# Side-chain replacements in a minibinder against flavodoxin

The target is a flavodoxin from Bacillaceae.

Target sequence: MRICLLYASMSGNTEDMAIIIKKELEKEEIEVVMEEMDGYEVEKLTDFTGIILGSYTWGDGDLPYEVEEFEEELVHVDLSRIPAAVFGSGDRNYPSYCEAVHIFEETLKKAGAVLVCSGLKNEFEPKNEEEIEACRHFAQQFSVALKERV

Starting minibinder sequence: QPLPYKDGPDELVSRYRNSASIEEFIAFIREQIARVEARLRRLRGRGGSERRRGTAERHLATLRRILERVKALQ

Backbone model:
């Protein structure tokens, strides 16, 4: 099983989450290809048995400028029935907390993917054991859902 | 010290808290500004992506505003 994990991170909050998720999936003997979302060729996603996207949020509900092209192109890819999930960092100071997570969940659904676990939201970097464990739990839930489809 | 802005990306708040000095944070913001400026040059050369230019222009304006506010703390 090969998972594509794409992330967008400016200073490392979302990248830290991505690293924890990748490591947990690898404990389950899942091969993870981890790359930056910016510049990724969306058509390659059809080659994977699962997709995980991670993004931070700009201000009150904007996508980062560097992933806008990826998101626009993603809606046109046929991801029929591919298991997917989304994670991201945010700032609770904004009413639209972690809105990038919701945007990518909707885009994945429009592309035909199946969201197999709840989106993971974290304020800033995963900075304590509870937040780190939430990332591990997200990866474990995705792993279970992925294996149930095999 | 509290960061004097509210309209930027969550990852800048973390970077400010974790920076060793205001000078280090200023250098980081300047790097991010240069990246957005480079993207705008590429988008302008492509001709038709007004939405993407608009987003990048707003984000650039936000980063420049943050930079000026942080410089005022020195």
């Amino acid at each position: 099983m090969r998972i594509c994990l794409l992330y967008a991170s400016m200073s490392g909050n979302t990248e830290d989450m991505a690293i924890i998720i990748k490591k947990e999936l690898e404990k389950e003997e899942i091969e993870v290809v981890m790359e930056e979302m910016d510049g990724y060729e969306v058509e390659k996603l059809t080659d994977f048995t699962g997709i995980i996207l991670g993004s931070y949020t700009w201000g009150d509900g904007d996508l980062p400028y560097e992933v806008e092209e990826f998101e626009e192109e993603l809606v046109h890819v046929d991801l029929s029935r591919i298991p997917a999930a989304v994670f991201g960092s945010g700032d609770r100071n904004y009413p639209s907390y972690c809105e990038a997570v919701h945007i990518f969940e909707e885009t994945l659904k429009k592309a035909g993917a199946v969201l197999v676990c709840s989106g993971l939201k974290n304020e800033f970097e995963p900075k304590n054991e509870e937040e780190i464990e939430a990332c591990r739990h997200f990866a474990q839930q995705f792993s279970v859902a992925l294996k149930e489809r095999v | 010290q509290p960061l004097p802005y509210k309209d930027g990306p969550d990852e800048l708040v973390s970077r400010y808290r974790n920076s060793a000095s205001i000078e280090e944070f200023i250098a980081f913001i300047r790097e991010q500004i240069a990246r957005v400026e480079a993207r705008l040059r590429r988008l302008r050369g492509r001709g038709g992506s007004e939405r993407r230019r608009g987003t990048a222009e707003r984000h650039l304006a936000t980063l420049r505003r943050i930079l000026e506010r942080v410089k005022a703390l020195q």

Every structure and every effect on binding described here is a computed prediction rather than a measurement.

## E11R/R17Q

The variant E11R/R17Q ranks far worse than the starting design, which serves as the baseline. In the binder's first helix, E11 hydrogen-bonds to the target's S9, T14 and backbone from M10 to T14, while R17 rests against target F124. The variant cannot be placed with confidence. A loop that cradles a carboxylate probably suits arginine poorly, although R17Q may contribute.

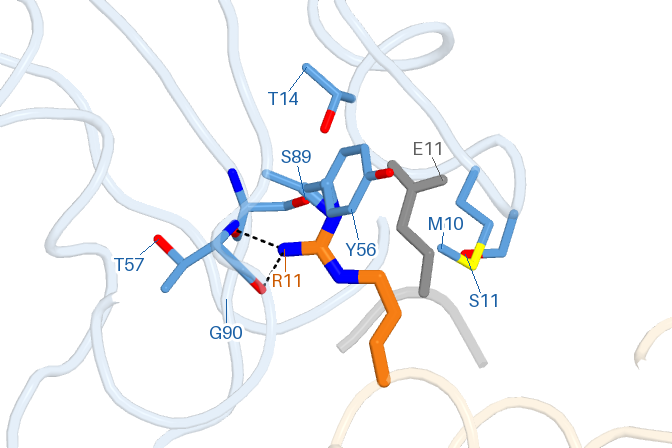
E11R beside target M10, S11, T14 and Y56, with the old side chain gray, the new one orange and target residues blue. Each close-up shows one of several predicted models, with close polar atoms joined by dashes; only those that persist from model to model count as bonds in the text.

## D10V/H59V

With D10V/H59V, the design ranks far worse. Binder D10, in the first helix, hydrogen-bonds to target N13 and S89, and binder H59, in the third, lies against target W58, P64 and Y65 and bonds to the Y65 backbone. Valine is branched and cannot form side-chain hydrogen bonds, but without a reliable pose, neither the cause nor the responsible position can be identified.

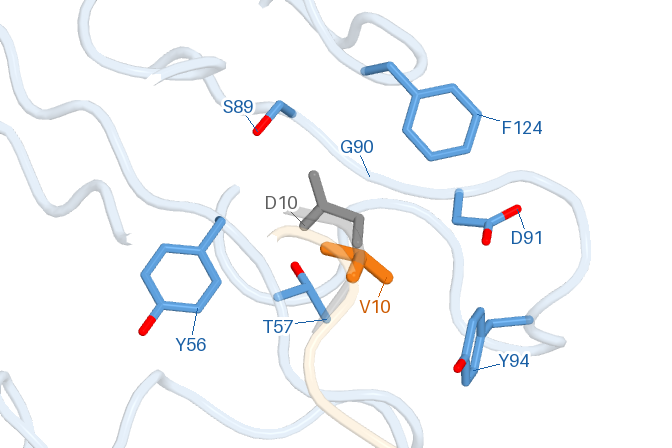
D10V among target S89, G90, D91 and F124.

## A56I

A56I ranks worse than the baseline. This alanine in the binder's third helix only grazes target Y65, and the isoleucine variant has no dependable pose. A larger, branched side chain may crowd the helix's approach to the tyrosine.

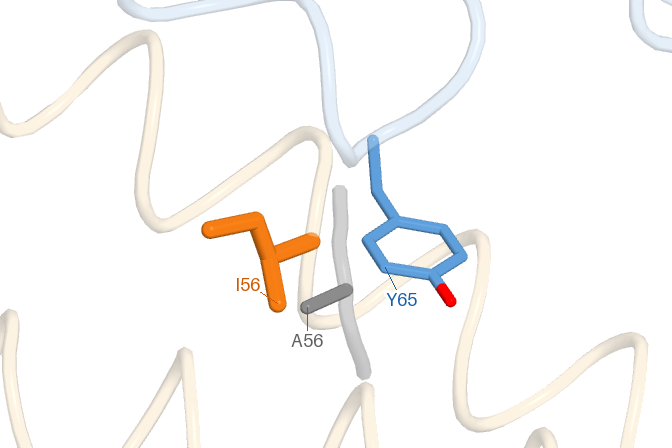
A56I next to target Y65.

## K6T/H59L

The pair K6T/H59L ranks far worse. K6, in the binder's opening loop, bonds to target Y94 through its backbone, which threonine could in principle preserve. Leucine, however, cannot reproduce the histidine's hydrogen bond to the backbone of target Y65. A nonpolar group may be unwelcome there, though the pose is uncertain and the replacements are not separated.

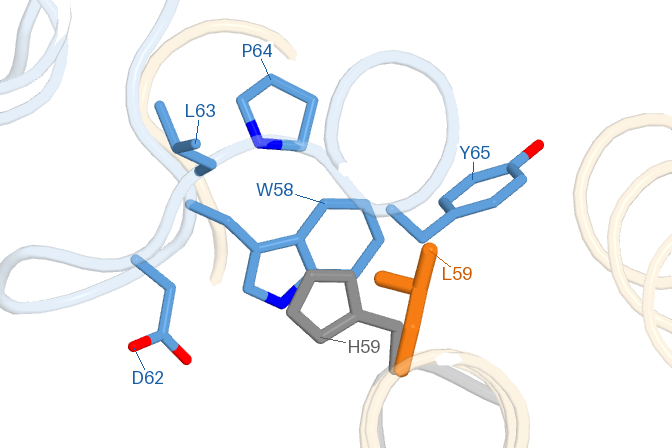
H59L near target W58, P64 and Y65, with the variant overlaid on the earlier design's pose.

## F28L/R58H

F28L/R58H ranks worse. F28, in the binder's second helix, sits against target M10 and S11, whereas R58, in the third, just brushes target D62. The variant adopts a different pose, in which neither new residue keeps a consistent contact. The aromatic ring plausibly helps seat the binder against the methionine, but R58H could also be involved.

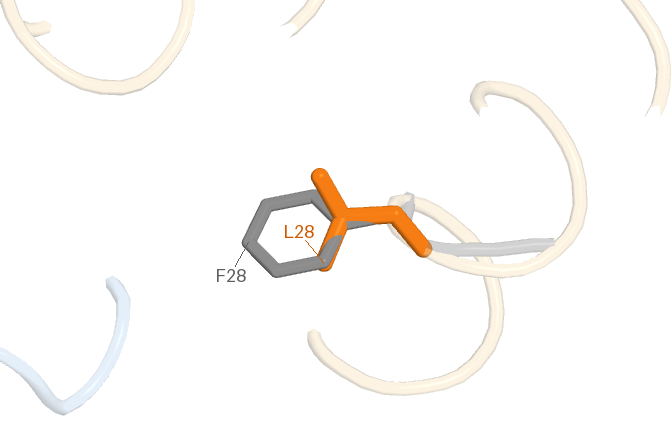
F28L, with the old binder overlaid on the new pose and no target residue near enough to draw.

## E11K/S14K

Introducing E11K/S14K makes the design rank far worse. In the baseline, binder S14 hydrogen-bonds to target N13 and E125, a helical turn from where binder E11 enters the target's S9–T14 loop. No trustworthy pose emerges with the lysines. The loop's amides and hydroxyls can donate hydrogen bonds to glutamate, and lysine, itself a donor, probably cannot take its place.

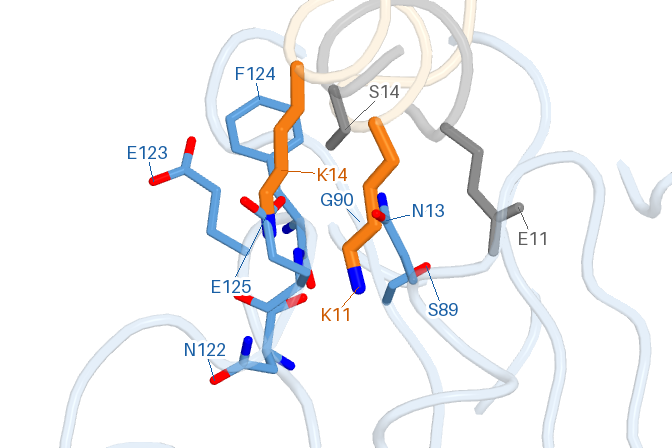
E11K/S14K near target N13, F124 and E125, with the variant overlaid on the earlier design's pose.

## E11L

On its own, E11L ranks far worse. Leucine offers hydrocarbon surface but none of the glutamate's side-chain hydrogen bonds to the target's S9–T14 loop, and the complex is no longer confidently predicted. Since no positive charge is added, losing the polar, anionic group appears sufficient to undermine the interface.

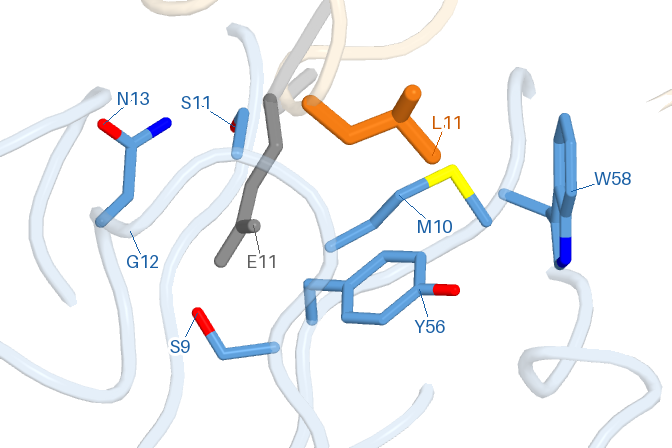
E11L beside target S9 to N13, Y56 and W58.

## E11D/S14G

E11D/S14G ranks worse, leaving the starting design as the baseline. The aspartate hydrogen-bonds to target S11 and N13 but lacks the glutamate's network with the loop backbone, and the glycine gives up the serine's bonds to target N13 and E125. The binder's opening loop also loses its bonds to target Y94. Reach may therefore matter as well as charge, although the glycine could share the responsibility.

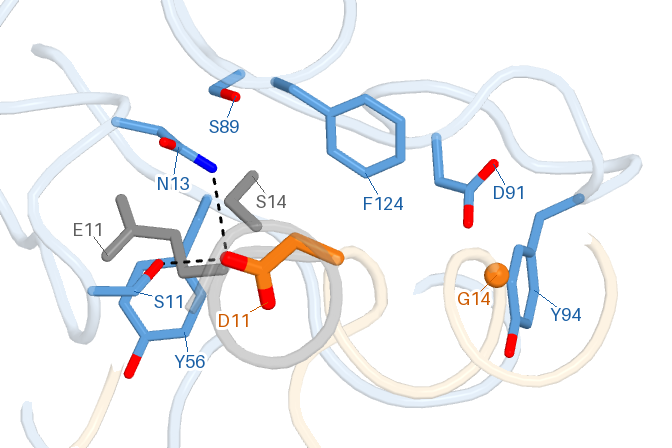
E11D/S14G with target S11, N13, Y56 and F124.

## R35K/H59Q

R35K/H59Q ranks better and becomes the baseline. Binder Q59 stays against target W58 and Y65 and hydrogen-bonds to the backbone of target L63 as well as Y65. In the binder's second helix, K35 settles against target Y65, which the arginine only skimmed. Some contacts disappear, including the backbone bond between binder G8 and target G59. The glutamine amide, both donor and acceptor, seems well matched to exposed backbone, but either replacement could supply the gain.

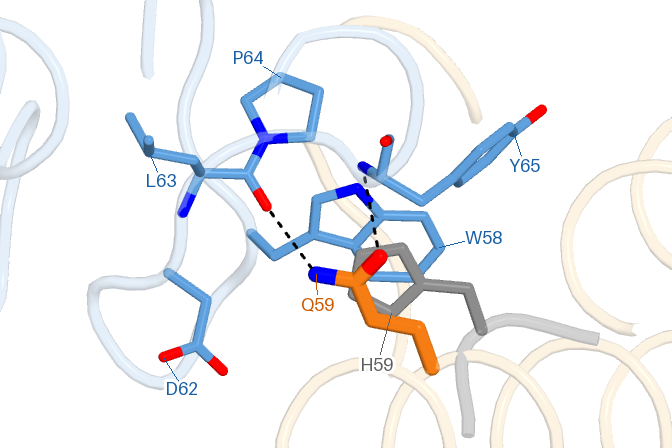
H59Q beside target W58, L63, P64 and Y65.

## R39H/R46E

Adding R39H/R46E gives a variant that ranks better, and both replacements are carried forward. In the binder's second helix, H39 keeps the arginine's contact with target Y65 but not its bond to that backbone or its contact with target E66. Binder position 46 has no stable contact before or after. Elsewhere, binder G8 and P9 regain target G59 and M10, respectively, and binder R52 lies against target E69. The benefit may be indirect, since the replaced residues' own contacts do not explain it.

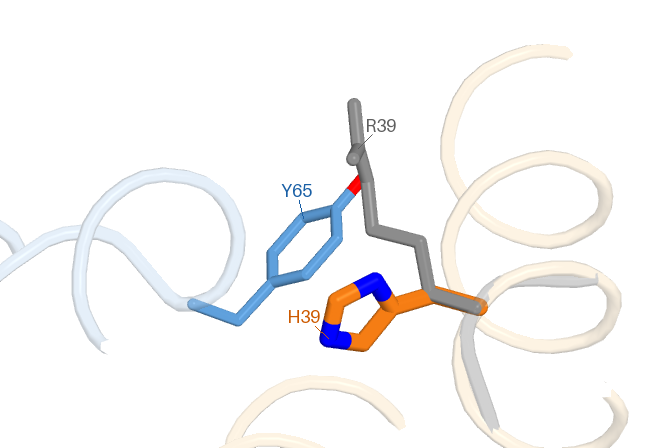
R39H next to target Y65, with the old binder overlaid on the new pose.

## E11T

Against this baseline, E11T ranks worse. Threonine still touches target M10 and Y56 and hydrogen-bonds to target S11, but the bonds along the rest of that loop vanish. A short, neutral hydroxyl side chain apparently replaces only part of what glutamate provides.

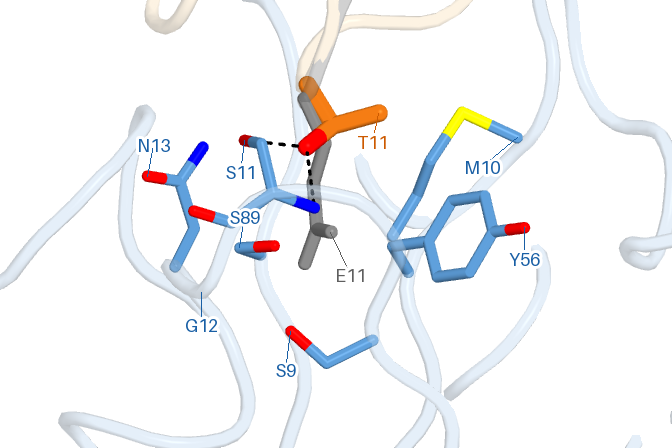
E11T beside target S9 to N13 and Y56.

## Q59S

Q59S ranks about the same, and the baseline keeps its glutamine. Serine retains contact with target W58 while losing the contact with target Y65 and the bonds to the target backbone. Binder S14 regains its bond to target E125, which may compensate. The glutamine's hydrogen bonds thus appear dispensable, at least when the substitute is small and polar.

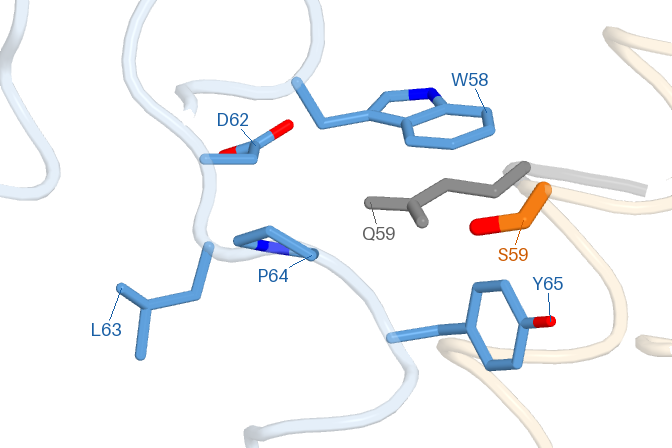
Q59S near target W58, L63, P64 and Y65.

## D10M/K35M

The combination D10M/K35M ranks far worse. At binder position 10, methionine loses the aspartate's bonds to target N13 and S89 and spreads across target T57, W58, G59 and Y94, while binder E11 loses its bond to the backbone of target N13. Binder position 35 only grazes target Y65 in both designs. Bulk at position 10 may disturb the neighbouring glutamate, though K35M cannot be excluded.

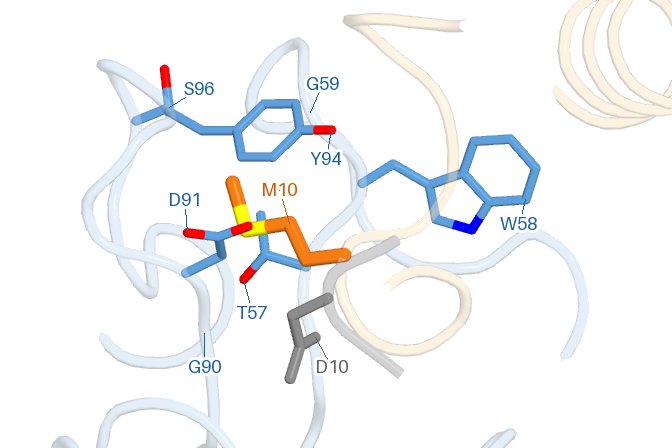
D10M among target T57, W58, G59, D91 and Y94.

## I29L/R41E

I29L/R41E ranks roughly level with the baseline and is not retained. Both positions lie in the binder's second helix, and neither engages the target consistently before or after. Binder R15 gains a contact with target S11, to no evident advantage.

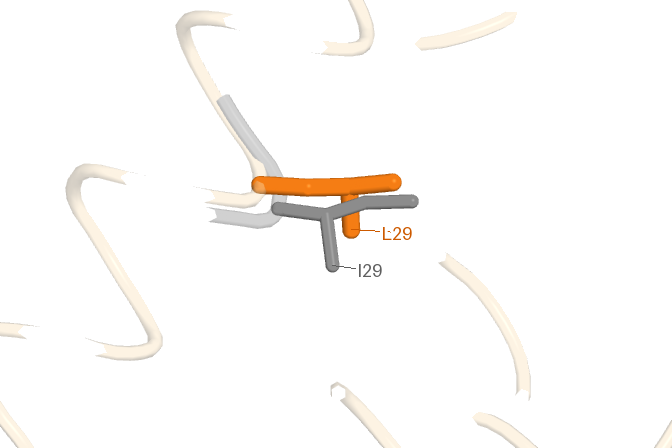
I29L, with no target residue close enough to show.

## L63F

L63F leaves the ranking essentially unchanged, so leucine stays. From the binder's third helix, phenylalanine keeps the leucine's contact with target W58 and also reaches target M10. However, binder P9 loses that same methionine, and binder G8 loses its bond to target G59. The larger ring seems to trade one set of contacts for another.

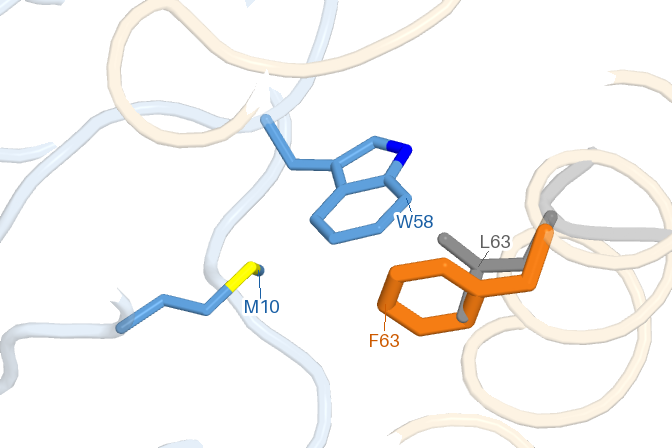
L63F with target M10 and W58.

## D10A

D10A ranks about the same and is not carried forward. Alanine remains against target G90 and D91 but forfeits the hydrogen bonds to target N13 and S89, while binder E11 and S14 gain bonds to target S11 and E125, respectively. The aspartate thus seems to offer little net benefit, perhaps because its bonds are offset by the cost of holding a negative charge beside target D91.

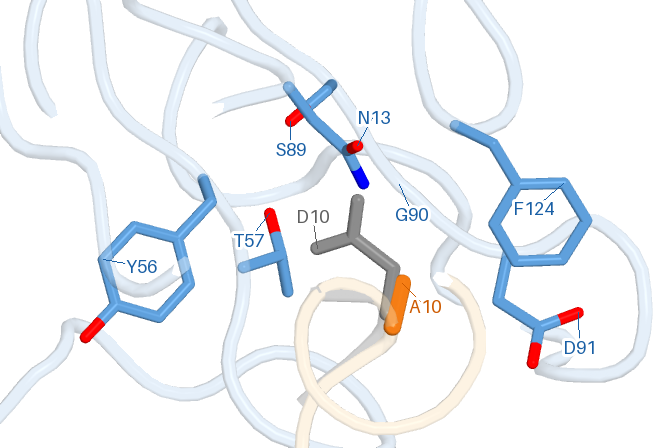
D10A near target N13, S89, G90 and D91.

## D10G

D10G ranks better and enters the baseline. In place of the aspartate's bonds and packing, glycine makes only glancing contact with target T57, D91 and F124. Binder E11 gains a bond to target S11 while losing those to the backbone of target G12 and N13. The contacts alone do not account for the gain. Because alanine brings no such benefit, glycine's minimal size or backbone freedom may ease the fit of the helix's start.

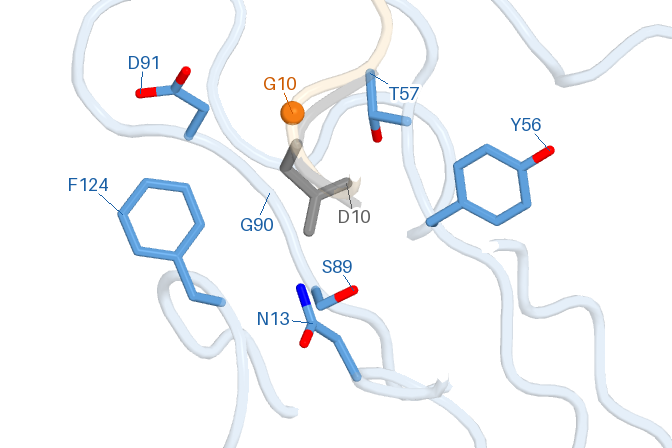
D10G near target T57, G90, D91 and F124.

## S14T/V36A

With S14T/V36A the design ranks better, and both replacements are kept. Binder T14 preserves the hydrogen bond to target N13 and now nestles against that residue instead of target F124. In the binder's second helix, A36 keeps the valine's contact with target Y65 and adds a bond through its own backbone, possibly because the smaller side chain permits a closer approach. Binder Y5 also gains bonds to target D91 and N93 and contact with target Y94, although binder E11 leaves target S9. Neither replacement can be credited alone.

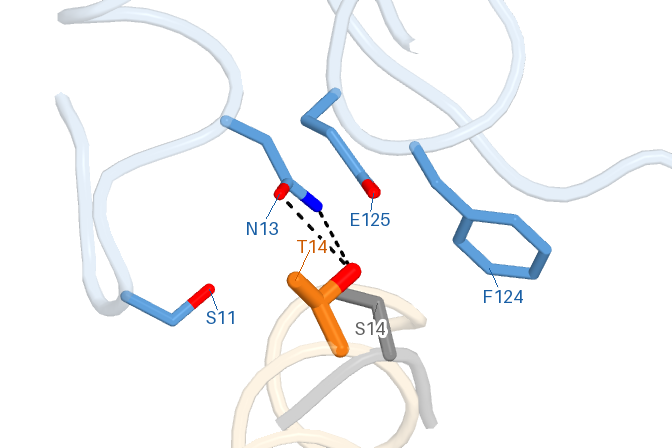
S14T beside target S11, N13, F124 and E125.

## H39F/R52K

H39F/R52K ranks far worse and is set aside. Phenylalanine contacts target Y65, as histidine does. In the binder's third helix, R52 lies against target E69 and E72 and forms salt bridges with both, whereas lysine keeps only the bridge to E69. Binder Y5 also loses target D91, N93 and Y94. Arginine's broad guanidinium group probably spans the glutamates better, though H39F may share the cost.

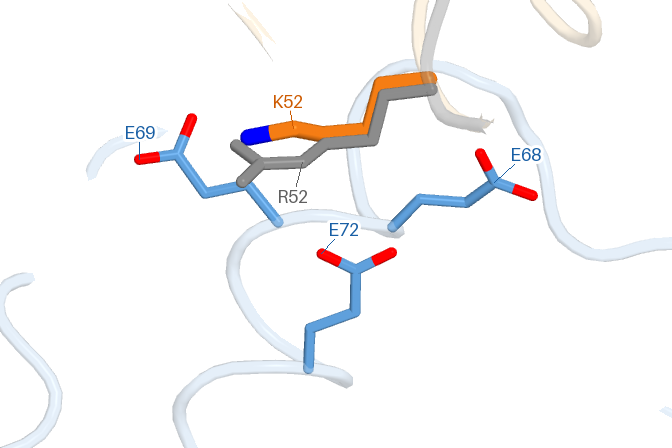
R52K facing target E68, E69 and E72.

## The design with D10G/S14T/R35K/V36A/R39H/R46E/H59Q

The best design overall combines these replacements. It ranks far better than the starting design, and its interface is predicted with confidence.

Final sequence: QPLPYKDGPGELVTRYRNSASIEEFIAFIREQIAKAEAHLRRLRGEGGSERRRGTAERQLATLRRILERVKALQ

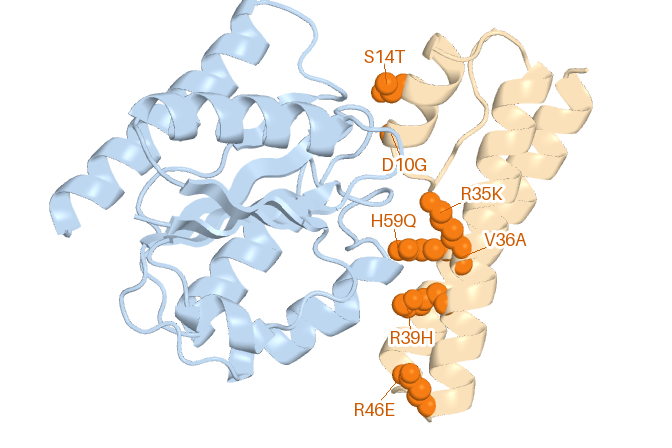
The whole final complex, with the target pale blue, the binder pale orange and side chains that differ from the start as orange spheres.

## What the predictions favor

Above all, the predictions favor glutamate at binder position 11, reaching into the target's loop around M10 and S11. Every variant with a shorter, nonpolar or positive residue there ranks worse or far worse. Beside it, binder position 10 does best as glycine and tolerates alanine or aspartate, while valine and methionine appear only in pairs that rank far worse. Binder position 14 seems suited to a small hydroxyl side chain that bonds to target N13.

Nonpolar contacts surround this polar anchor: binder P9, L12 and F28 cover target M10, and binder P9 and L63 meet target W58. Binder position 59 accepts polar glutamine or serine, whereas the pairs containing valine or leucine fare poorly. Near target Y65, the favored design has alanine at binder positions 36 and 56 and histidine at 39, and isoleucine at 56 is best avoided.

Further out, binder Y5 engages target D91, N93 and Y94, and binder R42, R51 and R52 pair with the acidic patch at target E69 and E72. Arginine appears preferable at binder position 52, although that evidence comes from a paired replacement. Across the interface, added bulk and extra contacts do not by themselves improve predicted binding.